# Antibody mutations against a PepSY domain-containing protein

The target is a PepSY domain-containing protein from Alphaproteobacteria.

Target sequence: MRTLFAAAVVAALTLTAAPQAFASGVTLTPETEAAIRTKLTAEGYDVSKIKTEDGLYEAYVRTKDGKKQELFLDQTLTVVRTKTQN

Starting antibody Fv, with each chain numbered sequentially: VH: QVQLVESGGGLIQPGGSLRLSCAASGFTFSSANMSWVRQAPGKGLEWVSVIYTGGSTVYADSVKGRFTISRDNSKNTLYLQMNSLRAEDTAVYYCARAPQSSWYIQYWGQGTLVTVSS VL: QSALTQPPSASGSPGQSVTISCTGTSSFKLSDDGVSWYQQHPGKAPKLMIYELDWRSSGVPDRFSGSKSGNTASLTVSGLQAEDEADYYCSSLDSSKGRVVFGGGTKLTVL

Folding the sequences together gives this model.
């Protein structure tokens, strides 16, 4: 049972990350993921998921008025680009 | 503004070889993950292969060992070298761009037809 | 043969809602984040409609929506229009192989 859980975790990691190519720029760890969630939740966002893209963190969020957005954050956790779905 | 234009399709006999090309424009090609997807006449979509910005590749089992995906960043061109072609390789081949951290295909070319017929 | 099962056809009248299902086989678990939907008109390349389960691609009307319940993802087209008549494909990641999988497609007919 525990062996199957460990195998499932490894498989999930391979699904969520492009092989090796995304590591440049920022590194997503449990600690940085938690920091980003805390920061964006405090700013009023409902955070769905956090990934990396093109050297940046990529947060999938909803605003207080219900709009879906992708927020791109640098190493300082500053939002440097926003993509909004209407 | 993103454009993907495939070429190199045609009629070939079984066991033959063909190289497809995809000319890309409207984005920084060297920073994109690129894929091939095919569709046999009257059939569904089948993912074929991906090449990442770092050069690593993944293939569908149906083509592994026979097809080779490659890229030339200086020419903004994606390639698919197809060897040992079989009748079941007959399809329209689409050039495709995927996001770096996901696998969905936002941009598709119009496709090039490969017919493998004896 | 696909790990994603779609009904081969669906239909509705103009103004109605239609839902197209996409179910992973018993050995294929859909992820919350990895489902996308493509529309294809005859003779055309596929067009991305929905990515990351329920996010609409740019320019896609809000009458197209995605959802998931258990191991079944759904594309719902509300306010059905004649131009919605097309083939629809779901897609997801096969986590065990790191490969993209497409469903077999659904032909949507507007009556």
């Amino acid at each position: 049972m525990r062996t199957l859980f460990a195998a499932a975790v490894v498989a999930a990691l391979t699904l969520t990350a492009a092989p090796q190519a995304f590591a440049s720029g920022v590194t997503l760890t449990p600690e940085t993921e938690a920091a980003i969630r805390t920061k964006l939740t405090a700013e009023g966002y409902d955070v769905s998921k956090i990934k990396t893209e093109d050297g940046l963190y990529e947060a999938y969020v909803r605003t207080k008025d219900g709009k879906k957005q992708e927020l791109f954050l640098d190493q300082t956790l500053t939002v440097v680009r926003t993509k909004t779905q209407n | 503004q993103v454009q993907l234009v495939e070429s190199g399709g045609g009629l070939i006999q079984p066991g033959g070889s063909l190289r497809l090309s995809c000319a890309a424009s409207g984005f920084t090609f060297s920073s994109a993950n690129m894929s091939w997807v095919r569709q046999a006449p009257g059939k569904g979509l089948e993912w074929v292969s991906v090449i990442y910005t770092g050069g690593s590749t993944v293939y569908a089992d149906s083509v592994k060992g026979r097809f080779t995906i490659s890229r030339d960043n200086s020419k903004n061109t994606l390639y698919l070298q197809m060897n040992s072609l079989r009748a079941e390789d007959t399809a329209v081949y689409y050039c495709a761009r995927a996001p770096q951290s996901s696998w969905y295909i936002q941009y598709w070319g119009q496709g090039t037809l490969v017919t493998v017929s004896s | 043969q696909s790990a994603l099962t779609q009904p081969p056809s669906a239909s509705g009248s103009p103004g109605q809602s239609v839902t197209i299902s996409c179910t992973g086989t018993s050995s294929f678990k859909l992820s919350d984040d990895g489902v996308s939907w493509y529309q294809q008109h005859p003779g055309k390349a596929p067009k991305l409609m929905i990515y990351e389960l329920d996010w609409r691609s740019s320019g896609v009307p809000d009458r197209f929506s995605g959802s998931k319940s258990g191991n079944t993802a759904s594309l719902t087209v509300s306010g059905l229009q004649a131009e919605d008549e097309a083939d629809y494909y779901c897609s997801s990641l096969d986590s065990s192989k790191g490969r993209v999988v497409f469903g077999g497609g659904t032909k949507l007919t507007v009556l």

Every structure and binding outcome here comes from computation, and none has been measured in the laboratory.

## 1. Light-chain D33E/W55Q

Predicted binding is weaker with light-chain D33E/W55Q than with the parent sequence, the best design so far, which here is the starting antibody. The first mutation lengthens an acidic side chain in CDR-L1, and the second replaces a large aromatic ring in CDR-L2 with a polar amide. Neither antibody is placed reliably on the target, so contacts cannot explain the difference. Both mutations are dropped.

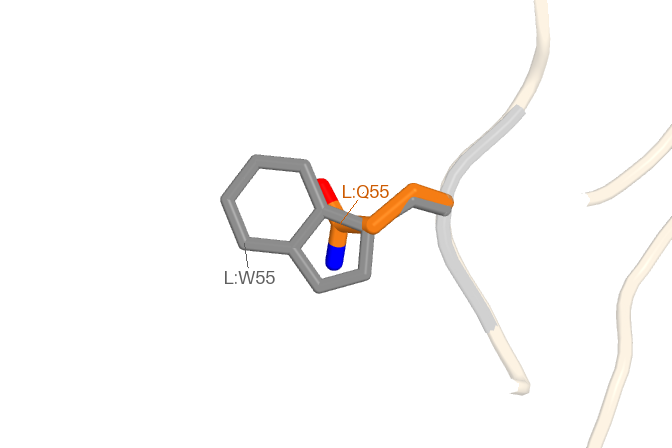
Light-chain W55Q, with the parent laid onto the mutant's pose, shows the old side chain in gray and the new in orange, while target residues, blue in these close-ups, are too distant to be drawn. Throughout, dashed lines are the polar contacts of just the one model drawn; only those that persist from model to model count as bonds in the text.

## 2. Heavy-chain S56D/S102Y

The heavy-chain pair S56D/S102Y also ranks worse. It adds a negative charge to CDR-H2 and a bulky ring to CDR-H3. The binding mode remains uncertain, and the effects of the two mutations cannot be separated. Both serines stay.

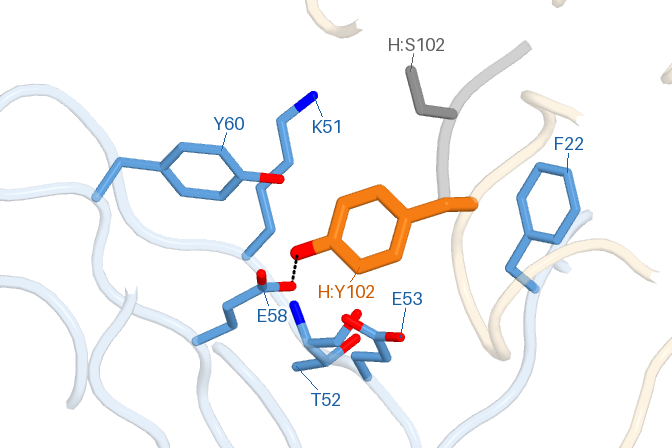
Heavy-chain S102Y is shown with target Phe22, Lys51, Thr52, Glu53, Glu58 and Tyr60.

## 3. Light-chain G98I

Light-chain G98I, in CDR-L3, is predicted to be beneficial. The antibody now settles into a defined pose, where the backbone of Ile98 hydrogen-bonds to the backbone of target Leu15. Since this bond does not use the side chain, the benefit may be indirect: isoleucine is much less flexible than glycine and could hold the loop in a suitable shape. This mutant becomes the parent sequence.

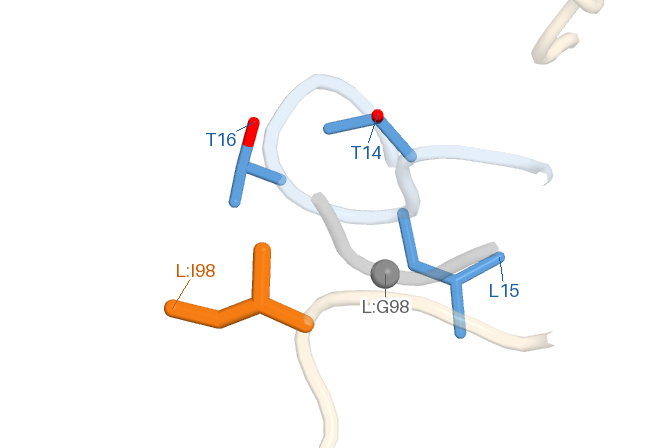
Light-chain G98I is shown with target Thr14, Leu15 and Thr16, with the parent laid onto the mutant's pose.

## 4. Light-chain R56N

With light-chain R56N, the modelled interaction gets weaker. In the parent, Arg56 of CDR-L2 rests against target Gln85 and forms a backbone hydrogen bond to it. Asparagine has the same backbone but is shorter and uncharged, which suggests that arginine's reach or charge matters. The mutant has no dependable pose in which to check this, and Arg56 is retained.

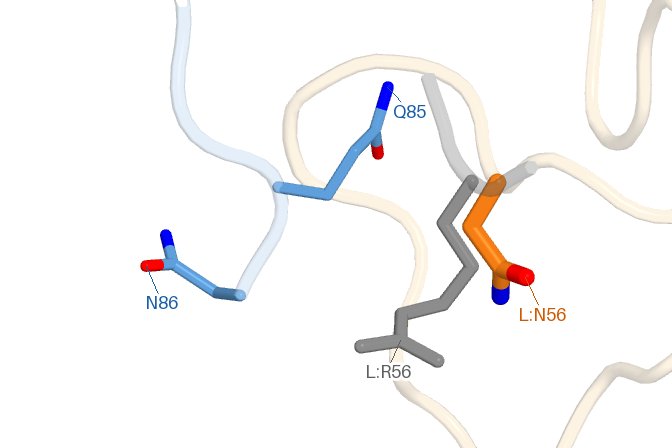
Light-chain R56N is shown with target Gln85 and Asn86.

## 5. Heavy-chain S101G

Heavy-chain S101G ranks far worse. The hydroxyl of Ser101, in CDR-H3, hydrogen-bonds to the backbone of target Thr52. Glycine removes that group and makes the loop more flexible, and either effect could explain why the complex is no longer well defined. The parent sequence is unchanged.

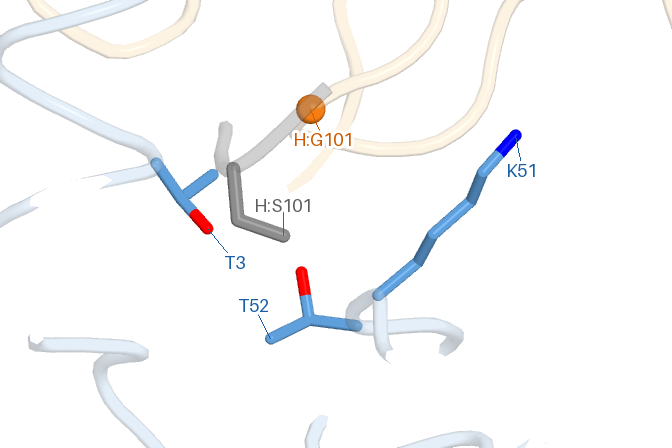
Heavy-chain S101G is shown with target Thr3, Lys51 and Thr52.

## 6. Heavy-chain S101N/light-chain R56H

Combining heavy-chain S101N with light-chain R56H makes predicted binding much weaker. The mutations touch both the serine's bond to target Thr52 and the arginine's contact with target Gln85, and the pose becomes uncertain. Asparagine and histidine can both form hydrogen bonds, but with different geometry from the residues they replace. Either or both could be responsible, and neither is kept.

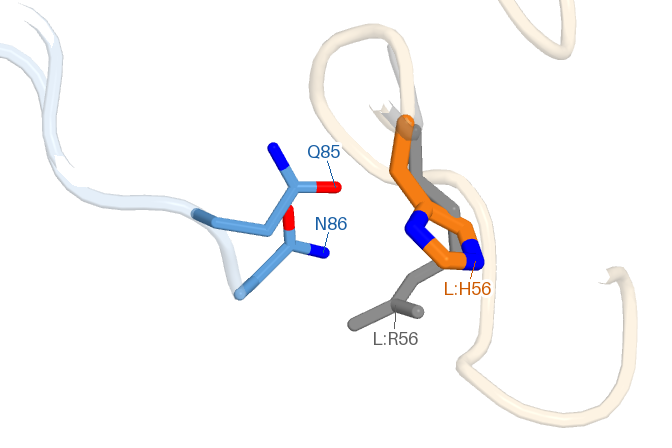
Light-chain R56H is shown with target Gln85 and Asn86, with the mutant laid onto the parent's pose.

## 7. Heavy-chain Y52H/S101Y

Heavy-chain Y52H/S101Y is predicted to be strongly deleterious. In the parent, Tyr52 of CDR-H2 lies against target Pro19 and Gln20, and histidine offers a smaller, more polar ring for that job. Tyrosine at 101 carries its hydroxyl much farther out than serine does, perhaps too far to bond to the backbone of target Thr52. With no reliable pose for the mutant, both explanations remain tentative. The pair is discarded.

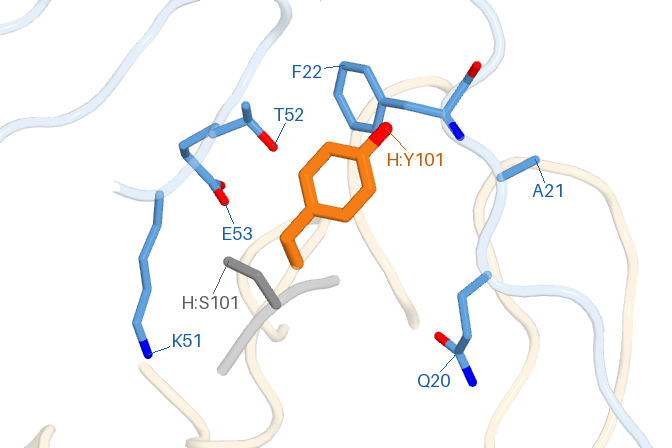
Heavy-chain S101Y is shown with target Gln20, Ala21, Phe22, Lys51, Thr52 and Glu53, with the mutant laid onto the parent's pose.

## 8. Heavy-chain P99H/light-chain G34E

Predicted binding is stronger with heavy-chain P99H and light-chain G34E together. Pro99 of CDR-H3 only grazes target Glu53, whereas His99 sits against target Lys51 and Glu53 and hydrogen-bonds to Glu58. In CDR-L1, Gly34 has no consistent contact, while Glu34 forms a salt bridge with target Lys51. Both new side chains appear to complement this charged strand surface, although the mutant cannot tell us which contributes more.

The pose also moves. Heavy-chain Gln100 gains contact with target Thr52 and Glu53 and a hydrogen bond to the backbone of Gly55. Heavy-chain Trp47 loses contact with target Leu13, and heavy-chain Val58 with Leu13 and Leu15. Both mutations are carried forward.

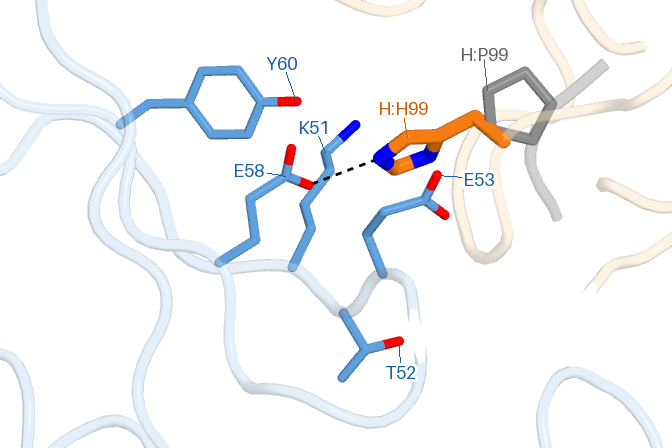
Heavy-chain P99H is shown with target Lys51, Thr52, Glu53, Glu58 and Tyr60.

## 9. Heavy-chain S31K/light-chain D54A

The modelled interaction gets much weaker with heavy-chain S31K and light-chain D54A. Ser31 of CDR-H1 makes only a glancing contact with target Ser24, but Asp54 of CDR-L2 holds target Lys68 through a salt bridge and a backbone hydrogen bond. Alanine cannot form the salt bridge, a plausible reason why the mutant lacks a clear pose. The added lysine may also contribute, and both mutations are rejected.

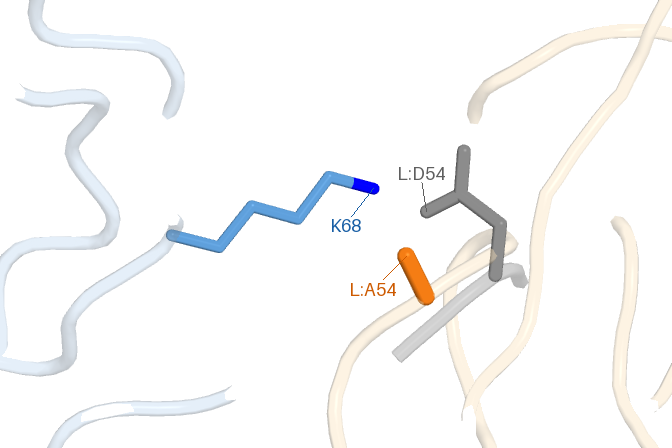
Light-chain D54A is shown with target Lys68.

## 10. Light-chain W55F

Light-chain W55F ranks far worse than the parent sequence. Trp55 of CDR-L2 spreads across target Tyr60, Lys68, Gln69 and Glu70, whereas the mutant cannot be positioned with confidence. Phenylalanine is still aromatic, so the larger indole surface is probably what this patch needs. That would also fit the first mutant, which had glutamine here alongside another mutation. Trp55 stays.

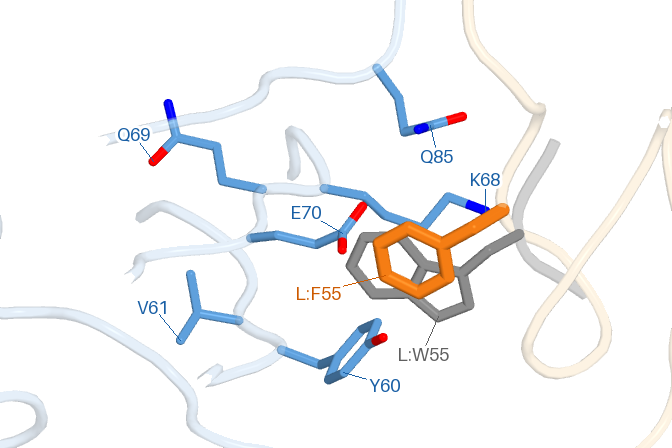
Light-chain W55F is shown with target Tyr60, Val61, Lys68, Gln69, Glu70 and Gln85.

## 11. Heavy-chain S101D

Heavy-chain S101D strengthens predicted binding. Like serine, Asp101 hydrogen-bonds to the backbone of target Thr52, but it also bonds to the threonine's side chain and nestles against Lys51 and Thr52. As the pose adjusts, heavy-chain Gln100 trades its bond to the backbone of target Gly55 for one to Thr52.

A short side chain with well-placed hydrogen-bond acceptors seems to suit this spot. Glycine has no side chain, tyrosine is much larger, and asparagine replaces one of aspartate's oxygens with a donor group. The last two were tried only with other mutations in an earlier parent, so those comparisons are loose. S101D joins the parent sequence.

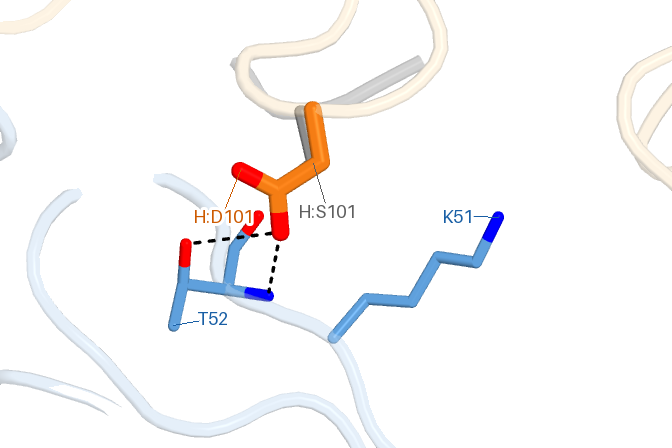
Heavy-chain S101D is shown with target Lys51 and Thr52, with the parent laid onto the mutant's pose.

## 12. Heavy-chain S102D

At the next position in CDR-H3, heavy-chain S102D is predicted to be strongly deleterious. Ser102 hydrogen-bonds to target Lys51, so an acid might look attractive, yet the mutant loses its defined pose. That lysine is already attended by heavy-chain Asp101 and light-chain Glu34. A larger, negatively charged residue may crowd or repel these neighbours. Ser102 is kept.

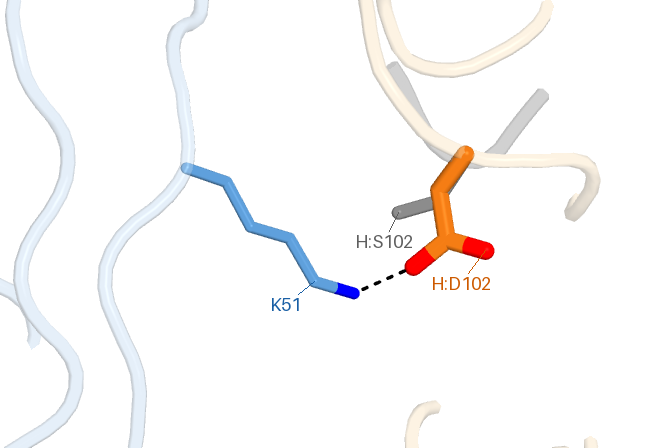
Heavy-chain S102D is shown with target Lys51.

## 13. Heavy-chain S102D/light-chain K29S

Heavy-chain S102D paired with light-chain K29S ranks worse, though by less than S102D alone. Here Asp102 replaces the serine's hydrogen bond with a salt bridge and close contact to target Lys51. However, the pose shifts, heavy-chain His99 loses contact with that lysine, and light-chain Asp33 loses its salt bridge to target Lys49. The new ion pair seems to cost more than it brings.

Neither lysine nor serine at light-chain position 29, in CDR-L1, touches the target consistently, so contacts do not explain the milder loss. Neither mutation is carried forward.

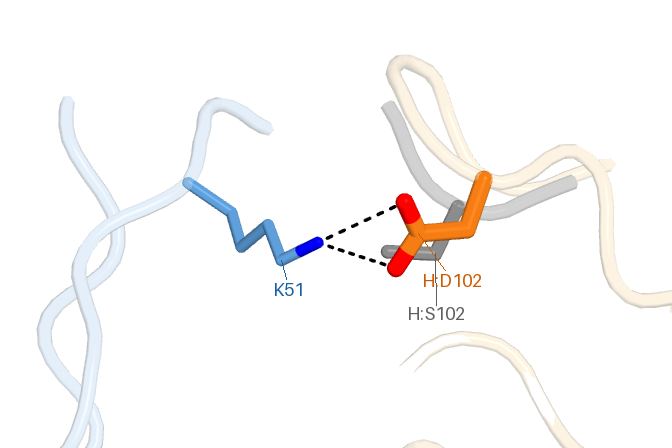
Heavy-chain S102D in the double mutant is shown with target Lys51, with the parent laid onto the mutant's pose.

## 14. Heavy-chain Q100S

Heavy-chain Q100S is predicted to be roughly neutral. Gln100 of CDR-H3 lies against target Thr52 and Glu53, with a hydrogen bond to the former and a backbone hydrogen bond to the latter. In a shifted pose, Ser100 keeps the backbone bond and adds a side-chain bond to Glu53, which may offset the lost contacts. The parent sequence keeps glutamine.

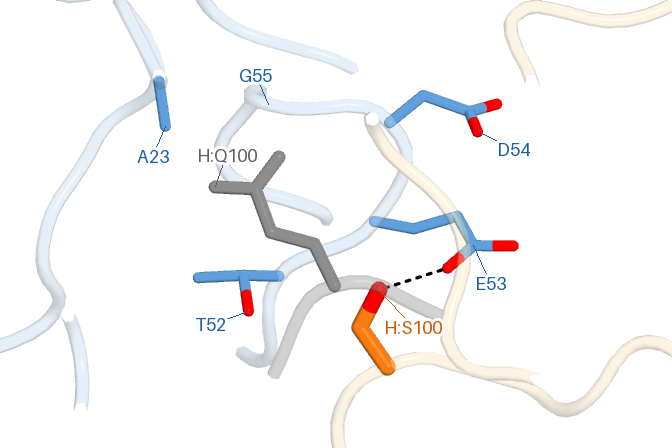
Heavy-chain Q100S is shown with target Ala23, Thr52, Glu53, Asp54 and Gly55.

## 15. Light-chain Y51F

The framework mutation light-chain Y51F leaves predicted binding about the same. Phenylalanine gives up tyrosine's hydrogen bond to target Glu70, but stays against that residue and also meets target Tyr60. The pose moves, and the heavy chain picks up contacts: Ser31 bonds to target Ser24, Tyr52 bonds to the backbone of target Thr16, and Glu46 touches target Ala11. These gains may balance the missing hydroxyl. Tyr51 is retained.

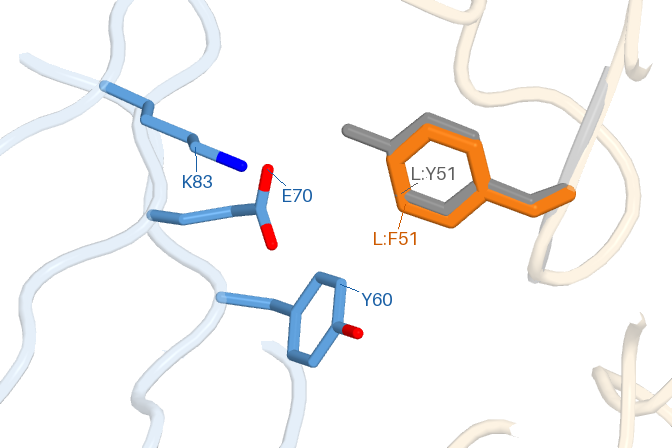
Light-chain Y51F is shown with target Tyr60, Glu70 and Lys83.

## The resulting antibody

The best design is mutant 11, which carries heavy-chain P99H/S101D and light-chain G34E/G98I. It ranks far better than the starting antibody, and its interface is predicted with moderate confidence.

Final sequence: VH: QVQLVESGGGLIQPGGSLRLSCAASGFTFSSANMSWVRQAPGKGLEWVSVIYTGGSTVYADSVKGRFTISRDNSKNTLYLQMNSLRAEDTAVYYCARAHQDSWYIQYWGQGTLVTVSS VL: QSALTQPPSASGSPGQSVTISCTGTSSFKLSDDEVSWYQQHPGKAPKLMIYELDWRSSGVPDRFSGSKSGNTASLTVSGLQAEDEADYYCSSLDSSKIRVVFGGGTKLTVL

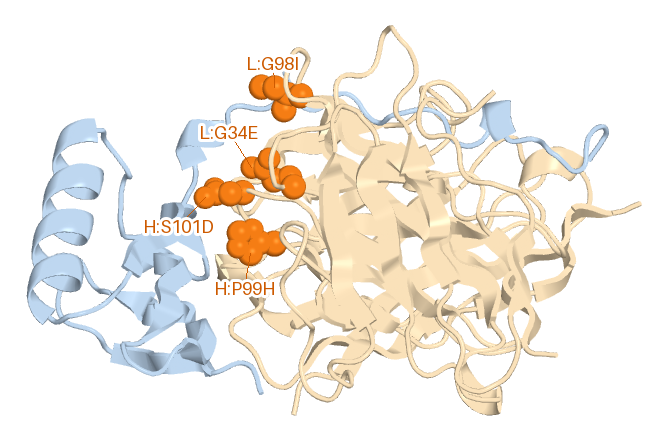
The final complex shows the target in pale blue and the antibody in pale orange, with side chains that differ from the start as orange spheres.

## What the predictions favor against this target

The predictions favor polar and charged partners for the target's strand surface around Lys49, Lys51, Thr52 and Glu53. Light-chain Asp33 and Glu52 form salt bridges with both lysines, and Glu34 with Lys51. In the heavy chain, Arg97 pairs with target Glu53 and Asp54, His99 reaches Glu58, and Asp101 grips Thr52. Heavy-chain position 101 appears to need a short hydrogen-bond acceptor, while position 102 does best with its small, neutral serine.

At the neighbouring patch, the models favor the broad ring of light-chain Trp55 over target Tyr60 and Lys68 to Glu70, the acid of Asp54 facing Lys68, and the long side chain of Arg56 beside Gln85 and Asn86. They also prefer isoleucine to glycine at light-chain position 98, possibly for loop shape. Heavy-chain position 100 tolerates serine, and light-chain position 51 tolerates phenylalanine.

The predictions argue against shrinking light-chain Trp55 or Arg56, removing the side chain at heavy-chain position 101, or adding another acid at heavy-chain position 102, where even a new salt bridge comes with the loss of existing contacts.